The target is a flavin oxidoreductase from Actinomycetota, and the sequence shown may be only one domain of it. The binder is a nanobody of 126 residues, a single antibody domain that reaches its target mainly through three loops, CDR1, CDR2 and CDR3. Structures and effects alike come from a structure prediction model's reading of the interface, and no experiment has confirmed them. Both chains are numbered sequentially from their first residue.

Target sequence: MTISASEYRAALRRHPAGVAVITLMAPTGPVGFTATSFASVSLTPPLVSFNITDTSSSIDALREATSVVVHLLGASQLPVAQRFSRSAEERFADRSTWTIIDSGEPVLVGATTWLRAEIDRLIPAGDSTLAIAGVKQIHCDATTPGPLIYHDGGYHRAVPID

Starting design: QVQLVESGGGPVEAGGSLRLSCAASGRTDDIAVMAWFRQAPGKEREFLSVLFVAVDMASIADSVKGRFTMSRDPAKITVYLQMNGLKPEDTAVYYCAAQLKERFRNPRYSENYYDWGQGTQVTVSS

A model of the two together, with the target as the first chain:
């Protein structure tokens, strides 16, 4: 008995995800993509994970990368999430939307929460690759806006439960 | 192979300015980054700045941010380090370095560079 792609997608749409954008520097320039698979993995040592499909325009750059920046997007950053889901050529075209930190990775202007992480390993997982990375630098603004959430094929804000 | 030639060093009074140049030749189409380091007597090489060639953007070390800027000649592979507000502590040999695309690594660490210039002396008098 085989799970169909449509059954799989229908079930998993019920599970909400935070929206991240992952950036890295390749020798040919900046690379980045939107991810809804970001997770914490370990506190000691501090590890995170994310997936990338093997057909992604970013897979070759990630396979060669030593480090990435993970941006945890706020609800006001939906245009950023959409930009990094579209054509790779559009992602970094506007130079005012990003900068380079001293260790060489691209960072998105206006990001309130981001992690610099060094790739620990890449694990083949079906049609995708699972990255595990060690967190080496954290940036958090004092004011934390509400998260951008992906759920049921759409984007949402969080509302606190009283 | 990449050949790197620095120029523009010399003596300067405290508070003064200098502009260093580094001209690259050889396999210049294969350069991913060009960087400036300096080495004072008895100290290790210190990272100052890096230019990412593909995007024509520079990053400057915090220790010299606001005083030093890095730029490139748009017509050729020549990079500059503009140094303003010089202090006696800036006295050092200044080195240009490059990484090729095939060996692109974290640009702040001197051990990740195999192509170096000979260096140019900067001496800041009080």
């Amino acid at each position: 008995m085989t799970i169909s792609a449509s059954e799989y997608r229908a079930a998993l749409r019920r599970h909400p995800a935070g929206v991240a954008v992952i950036t890295l520097m390749a020798p040919t320039g900046p690379v980045g993509f939107t991810a809804t698979s970001f997770a914490s993995v370990s506190l000691t040592p501090p590890l995170v994970s994310f997936n990338i499909t093997d057909t992604s325009s970013s897979i070759d750059a990630l396979r060669e990368a030593t480090s990435v920046v993970v941006h945890l997007l706020g609800a006001s950053q939906l245009p950023v999430a959409q930009r990094f889901s579209r054509s790779a050529e559009e992602r970094f075209a506007d130079r005012s939307t990003w900068t380079i930190i001293d260790s060489g990775e691209p960072v998105l202007v206006g990001a309130t929460t981001w992690l610099r992480a060094e790739i620990d390993r890449l694990i083949p997982a079906g049609d995708s690759t699972l990255a595990i990375a060690g967190v080496k630098q954290i940036h958090c603004d004092a004011t934390t806006p509400g998260p951008l959430i992906y759920h049921d094929g759409g984007y949402h804000r969080a509302v606190p439960i009283d | 192979q990449v050949q790197l030639v620095e120029s523009g060093g010399g003596p300067v009074e405290a508070g003064g300015s200098l502009r260093l140049s580094c001209a690259a030749s050889g396999r210049t189409d294969d350069i991913a980054v060009m960087a400036w380091f300096r080495q004072a007597p008895g100290k290790e090489r210190e990272f100052l700045s890096v230019l990412f060639v593909a995007v024509d953007m520079a990053s400057i070390a915090d220790s010299v941010k606001g005083r030093f800027t890095m730029s490139r000649d748009p017509a050729k592979i020549t990079v500059y380090l503009q140094m303003n507000g010089l202090k006696p502590e800036d006295t050092a040999v200044y080195y240009c370095a490059a990484q090729l695309k095939e060996r692109f690594r974290n640009p702040r660490y001197s051990e990740n560079y195999y192509d170096w210039g000979q260096g140019t002396q900067v001496t800041v008098s009080s």

In its modelled pose, the starting design covered a patch of the target made of strand residues M25, A26, W98, I100 and G104 and loop residues P27, T28, D102 and S103, with P30 and R95 nearby. CDR2 supplied most of the contacts. Its F52 lay against the target's M25, I100 and G104, A54 against T28, V55 against P30 and W98, and M57 against W98 and I100. The backbone of V55 also hydrogen-bonded to R95, and S59 hydrogen-bonded to D102. From CDR3, F104 covered M25, A26 and P27, while K101 met P27, as did A32 of CDR1. One blemish was the binder's D62, whose negative charge lay close to that of the target's D102. This design was the first current lead.

The first variant carried one edit, F to A at position 52 in CDR2. It is expected to be a much weaker binder, so the current lead stayed as it was. F52 had filled the space against the target's M25, I100 and G104, and with A52 the model no longer settled on a reliable placement. The likely reason is size: alanine is too small to replace the nonpolar surface of a phenylalanine.

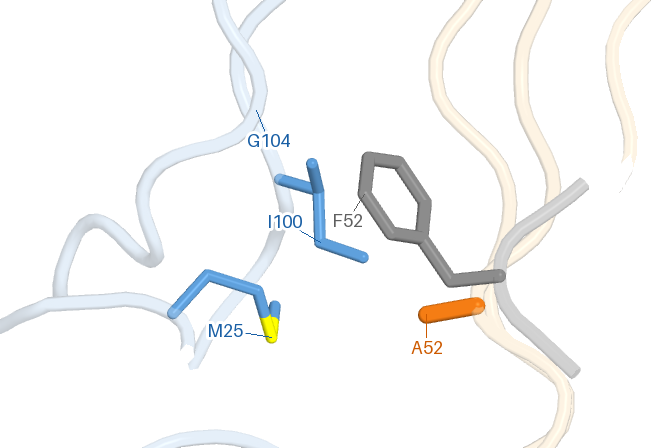
F to A at position 52, with the old side chain in gray, the new one in orange and the target's M25, I100 and G104 in blue. Throughout, dashed lines are the polar contacts of just the one model drawn; the description keeps to bonds found in a majority of the models.

The next variant changed A to G at position 58, also in CDR2. Predicted binding was essentially unchanged, and the current lead was kept. A58 had made no steady contact with the target, and G58 only grazed I100, while the neighboring M57 gained a contact with R95. An edit this small, at a position that contributed little, would plausibly matter little.

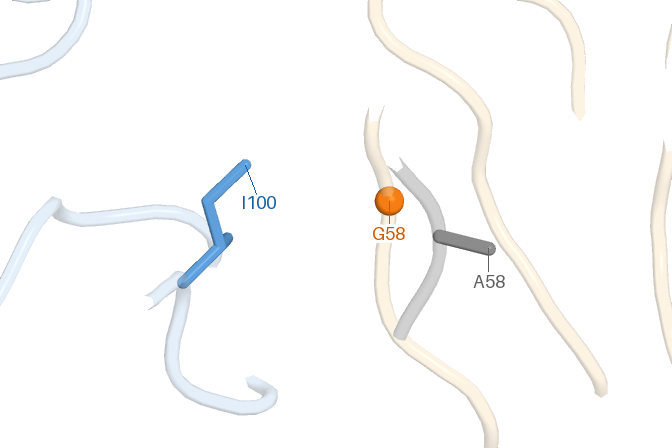
A to G at position 58, with the target's I100.

A triple variant combined F to L at position 52, D to S at position 56 and F to P at position 104. Predicted affinity was much lower, and none of the edits was carried forward. Before the change, F52 and F104 both lay on M25, with F52 also reaching I100 and G104, and F104 reaching A26 and P27; D56 merely brushed R95. None of the three new residues was placed with confidence. Losing two aromatic rings at once may explain the drop, but the edits cannot be separated here.

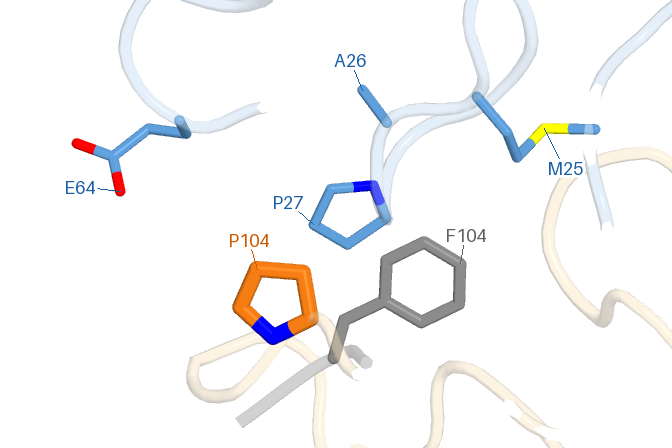
F to P at position 104, laid onto the earlier design's pose, with the target's M25, A26, P27 and E64.

Another triple variant made the edits A to M at position 54, M to K at position 57 and F to Y at position 104. The combination is computed to be strongly unfavorable, and the current lead held. A54 had sat on T28, M57 on W98 and I100, and F104 on M25, A26 and P27; the model gave no dependable position for any replacement. One plausible problem is K57, which would bring a charge to a spot where a nonpolar side chain had met W98 and I100, though the variant does not isolate it.

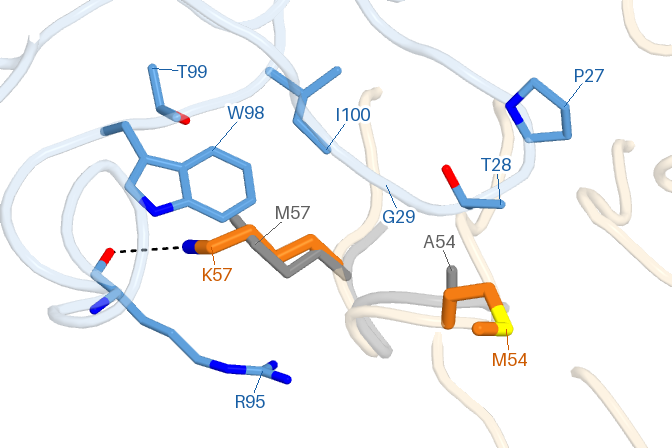
M to K at position 57 and A to M at position 54, with the target's P27, T28, G29, R95, W98, T99 and I100.

Then came A to Q at position 54, M to Y at position 57 and K to L at position 101. This variant is expected to be a much weaker binder than the current lead, which remained in place. The old residues had met T28, W98 with I100, and P27 respectively, and the new ones had no trustworthy placement. Glutamine is larger and more polar than alanine, which may have suited the T28 contact poorly, but any of the three edits could be responsible.

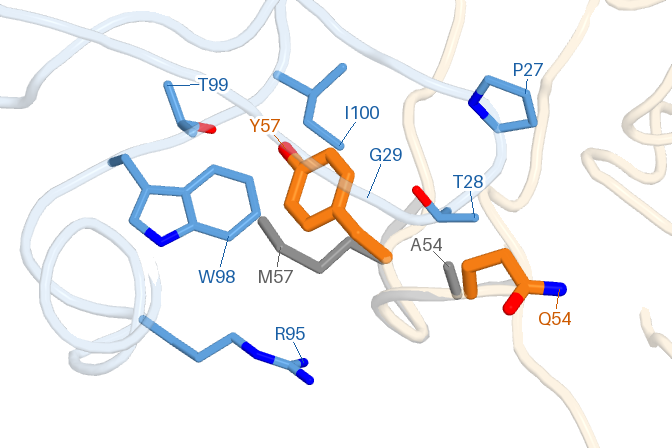
M to Y at position 57 and A to Q at position 54, laid onto the earlier design's pose, with the target's P27, T28, G29, R95, W98, T99 and I100.

A single edit followed in CDR3, F to Y at position 104. Predicted binding was about the same, and the current lead kept its phenylalanine. Y104 still lay against M25 and P27, although the contact with A26 was gone. Tyrosine keeps the aromatic ring, which probably accounts for the small effect. It also makes Y104 an unlikely sole cause of the loss seen when it was combined with A54M and M57K.

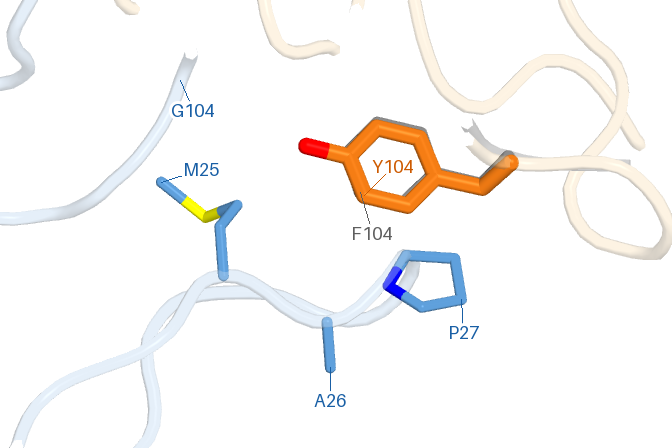
F to Y at position 104, with the target's M25, A26, P27 and G104.

The following variant joined V to W at position 53, N to R at position 106 and N to G at position 112. Its predicted binding was weaker, and the current lead did not change. V53 and N112 had made no steady contact with the target, and N106, in CDR3, had only grazed S103. No new side chain was confidently placed, so the contacts do not show which edit did the harm.

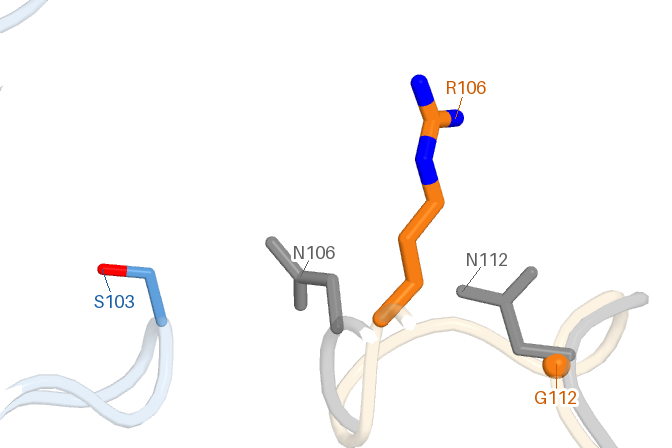
N to R at position 106 and N to G at position 112, laid onto the earlier design's pose, with the target's S103.

Next, M to Y at position 57, S to N at position 59 and F to W at position 104 were tried together. Predicted affinity fell far below that of the current lead, which stood. The original side chains had offered M57 to W98 and I100, a hydrogen bond from S59 to D102, and F104 to M25, A26 and P27. The new ones were not reliably positioned. Tryptophan and tyrosine are both bulky, so crowding is possible, but the contacts cannot confirm it.

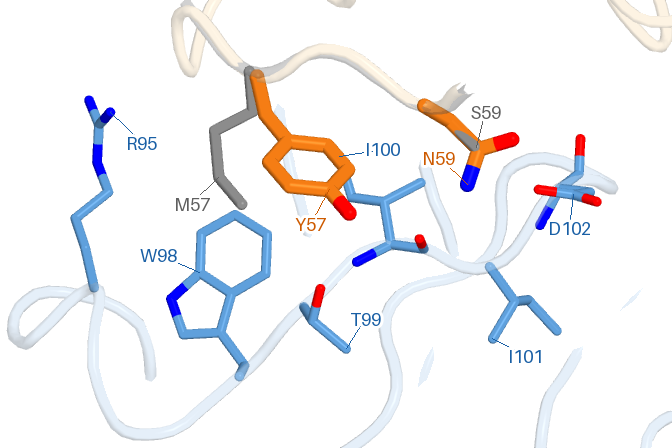
M to Y at position 57 and S to N at position 59, laid onto the earlier design's pose, with the target's R95, W98, T99, I100, I101 and D102.

Position 54 was then edited alone, from A to E. The change is computed to be highly unfavorable, and the current lead retained its alanine. A54 had rested on T28, whereas the model could not place E54 with any assurance. Glutamate is both larger and negatively charged, and a spot filled by a small, nonpolar side chain probably accommodates neither property well.

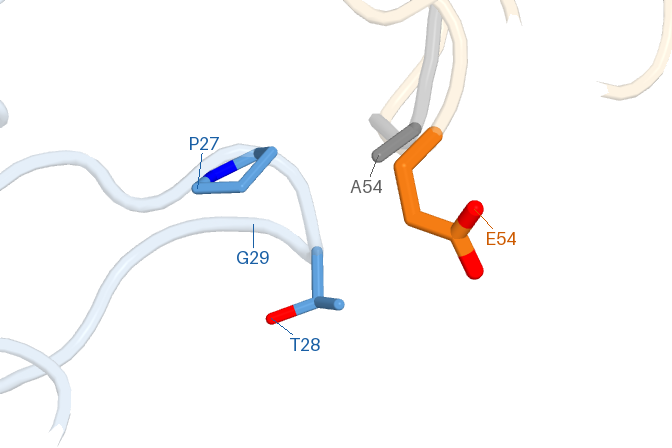
A to E at position 54, with the target's P27, T28 and G29.

Three CDR2 edits came next: F to W at position 52, D to E at position 56 and S to K at position 59. Together they are expected to give a weaker binder, and the current lead was unchanged. The starting contacts were F52 on M25, I100 and G104, a light touch of D56 on R95, and the hydrogen bond between S59 and D102. No replacement had a reliable pose. W52 keeps an aromatic character but adds bulk, which may not fit; the other two edits remain equally open to blame.

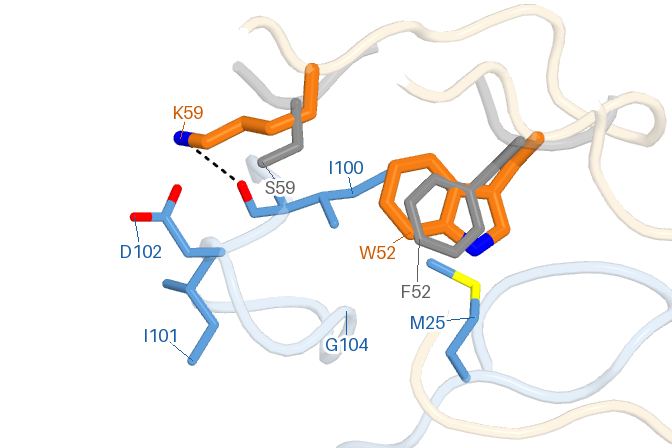
F to W at position 52 and S to K at position 59, with the target's M25, I100, I101, D102 and G104.

The next variant changed N to P at position 106 in CDR3. Predicted binding was improved, so P106 entered the current lead. N106 had barely reached S103, while P106 lay against T66. Replacing a polar side chain with a compact nonpolar one probably helped it make that contact.

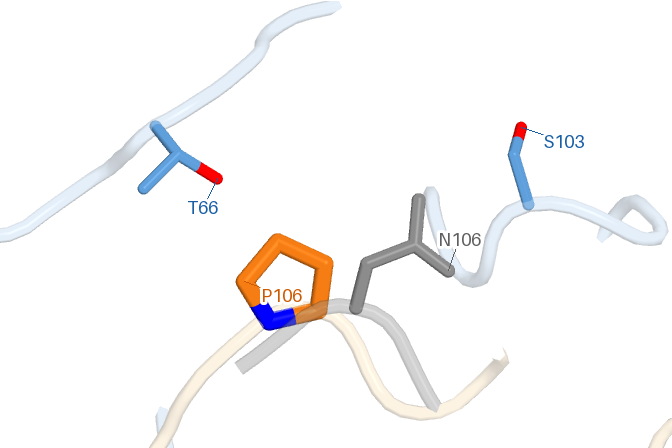
N to P at position 106, with the target's T66 and S103.

From this new lead, position 106 was changed again, from P to H. This is expected to be a weaker binder, and P106 stayed. H106 gave up the contact with T66, settled against S103 and hydrogen-bonded to the backbone of S103. The added hydrogen bond evidently did not compensate in the prediction, perhaps because histidine is larger and more polar than proline.

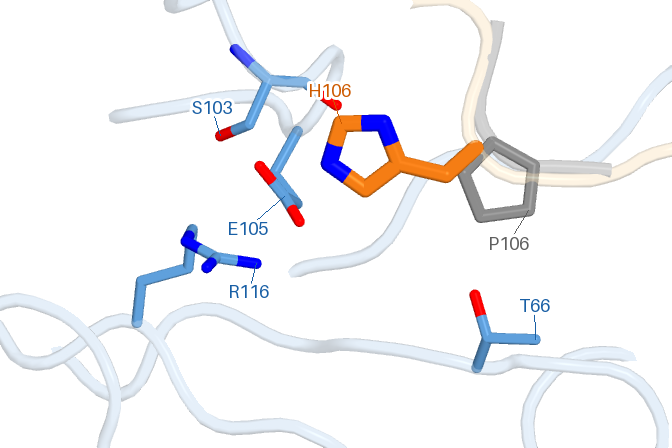
P to H at position 106, with the target's T66, S103, E105 and R116.

A combined variant carried A to S at position 54, P to R at position 106 and Y to G at position 113. Predicted binding was weaker, and the current lead was retained. S54 exchanged the contact with T28 for a hydrogen bond to the backbone of G29, and R106 touched T66 only lightly. Y113 had no steady contact before or after, while the binder's R108 newly met D102. The weakened contact at T66 may have contributed, but no single edit can be held responsible.

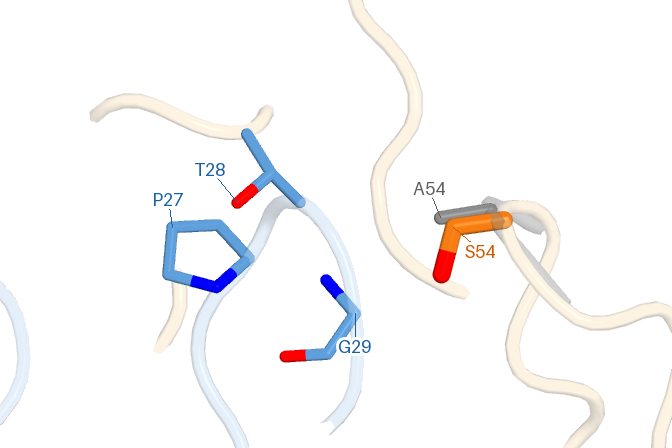
A to S at position 54, with the target's P27, T28 and G29.

Another combination brought V to I at position 33 in CDR1, with K to P at position 101 and P to D at position 106 in CDR3. It is computed to be favorable, and all three edits joined the current lead. I33, like V33, made no steady contact, and P101 kept the contact with P27. D106 moved from T66 to S103 and formed a salt bridge with the target's R116, a pairing of opposite charges that may have helped. Elsewhere, M57 gained T99, R105 met T66 and P107 met S103. How much each edit gave is unknown.

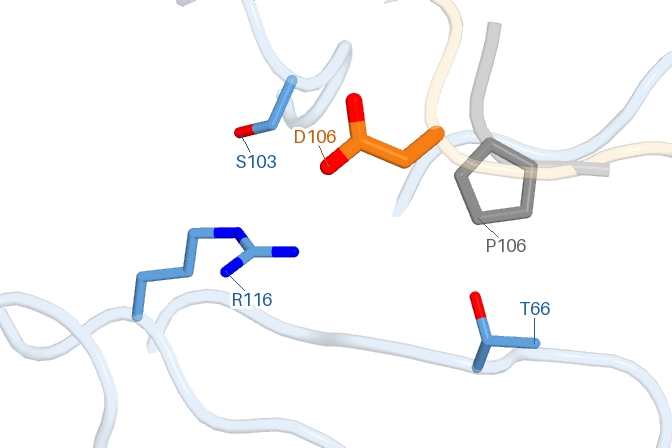
P to D at position 106, with the target's T66, S103 and R116.

V to G at position 55 in CDR2 was the next edit. Predicted affinity was much lower, and the current lead kept V55. That valine had lain against P30 and W98, with its backbone hydrogen-bonded to R95; G55 had no confident placement. Glycine has no side chain with which to cover those two residues, which is the simplest explanation.

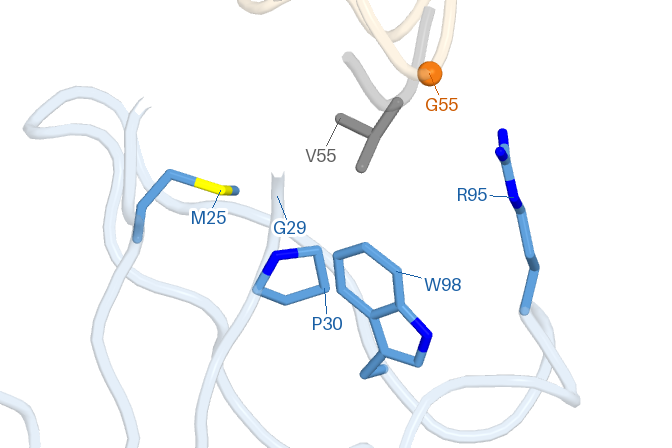
V to G at position 55, laid onto the earlier design's pose, with the target's M25, G29, P30, R95 and W98.

At position 57, M was then replaced by S. Predicted binding was unchanged in any meaningful way, and the methionine stayed. M57 had covered W98, T99 and I100, but S57 only skimmed I100. The binder's R108 also no longer lay close to the like-charged R116 of the target. Relief of that repulsion might have offset the lost contact, though this is uncertain.

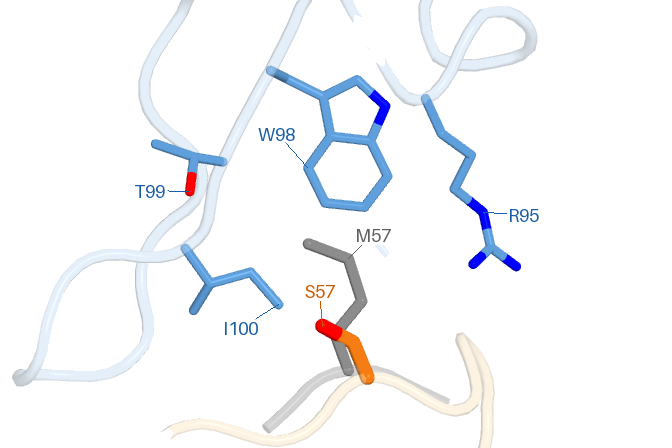
M to S at position 57, with the target's R95, W98, T99 and I100.

The same position was also edited from M to F. This variant is expected to be a stronger binder, and F57 became part of the current lead. F57 lay on I100 alone, without the former contacts to W98 and T99. The salt bridge between D106 and R116 disappeared, as did the close approach of R108 to R116. An aromatic ring may suit the nonpolar I100, but the shorter list of contacts does not itself explain the gain.

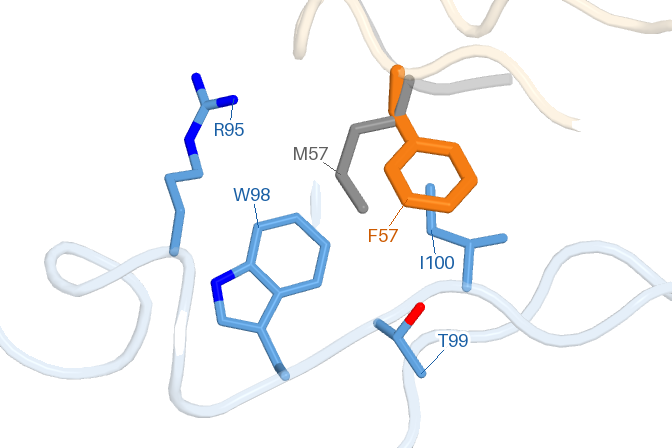
M to F at position 57, with the target's R95, W98, T99 and I100.

In CDR3, R was changed to N at position 108. Predicted binding was much weaker, and R108 was kept. The arginine had rested against D102 and S103; N108 instead hydrogen-bonded to the backbone of D102. Asparagine is shorter and lacks the positive charge that suits a neighboring aspartate, which probably outweighed the new bond.

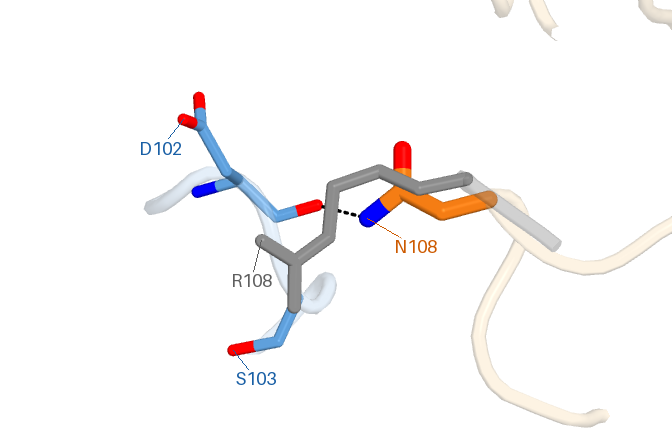
R to N at position 108, with the target's D102 and S103.

The overall best was therefore the lead with I33, F57, P101 and D106, which is predicted to bind far more strongly than the starting design.

Final design: QVQLVESGGGPVEAGGSLRLSCAASGRTDDIAIMAWFRQAPGKEREFLSVLFVAVDFASIADSVKGRFTMSRDPAKITVYLQMNGLKPEDTAVYYCAAQLPERFRDPRYSENYYDWGQGTQVTVSS

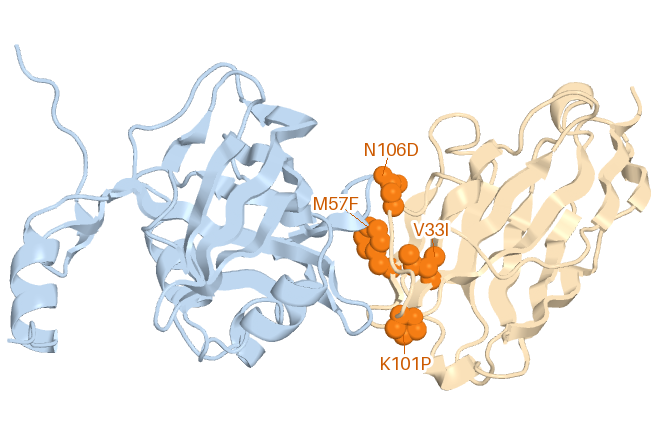
The whole final complex, with the target in pale blue, the binder in pale orange and the side chains that differ from the start as orange spheres.

Taken together, the predictions favor a binder that meets this target with a nonpolar CDR2 and a CDR3 that adds well-placed charge. At position 52, they favor phenylalanine against M25, I100 and G104: alanine alone was costly, and leucine and tryptophan appeared only in weaker combinations. Position 54 seems to want a small side chain beside T28; glutamate alone was clearly disfavored, while serine was never tested by itself. Valine at 55 should stay, since glycine there was strongly unfavorable. Position 57 favors phenylalanine on I100 and tolerates serine, whereas lysine and tyrosine were seen only in losing groups.

In CDR3, position 104 calls for an aromatic residue on M25 and P27, with phenylalanine and tyrosine nearly equivalent and tryptophan untested alone. Position 101 can meet P27 as lysine or proline. At 106, proline surpassed asparagine and histidine; aspartate also served well, but it arrived with other edits, and its salt bridge was absent from the final pose. Arginine at 108 appears important beside D102. The main things to avoid are removing side-chain bulk at 52 or 55, placing a large or charged residue at 54, and giving up the positive charge at 108.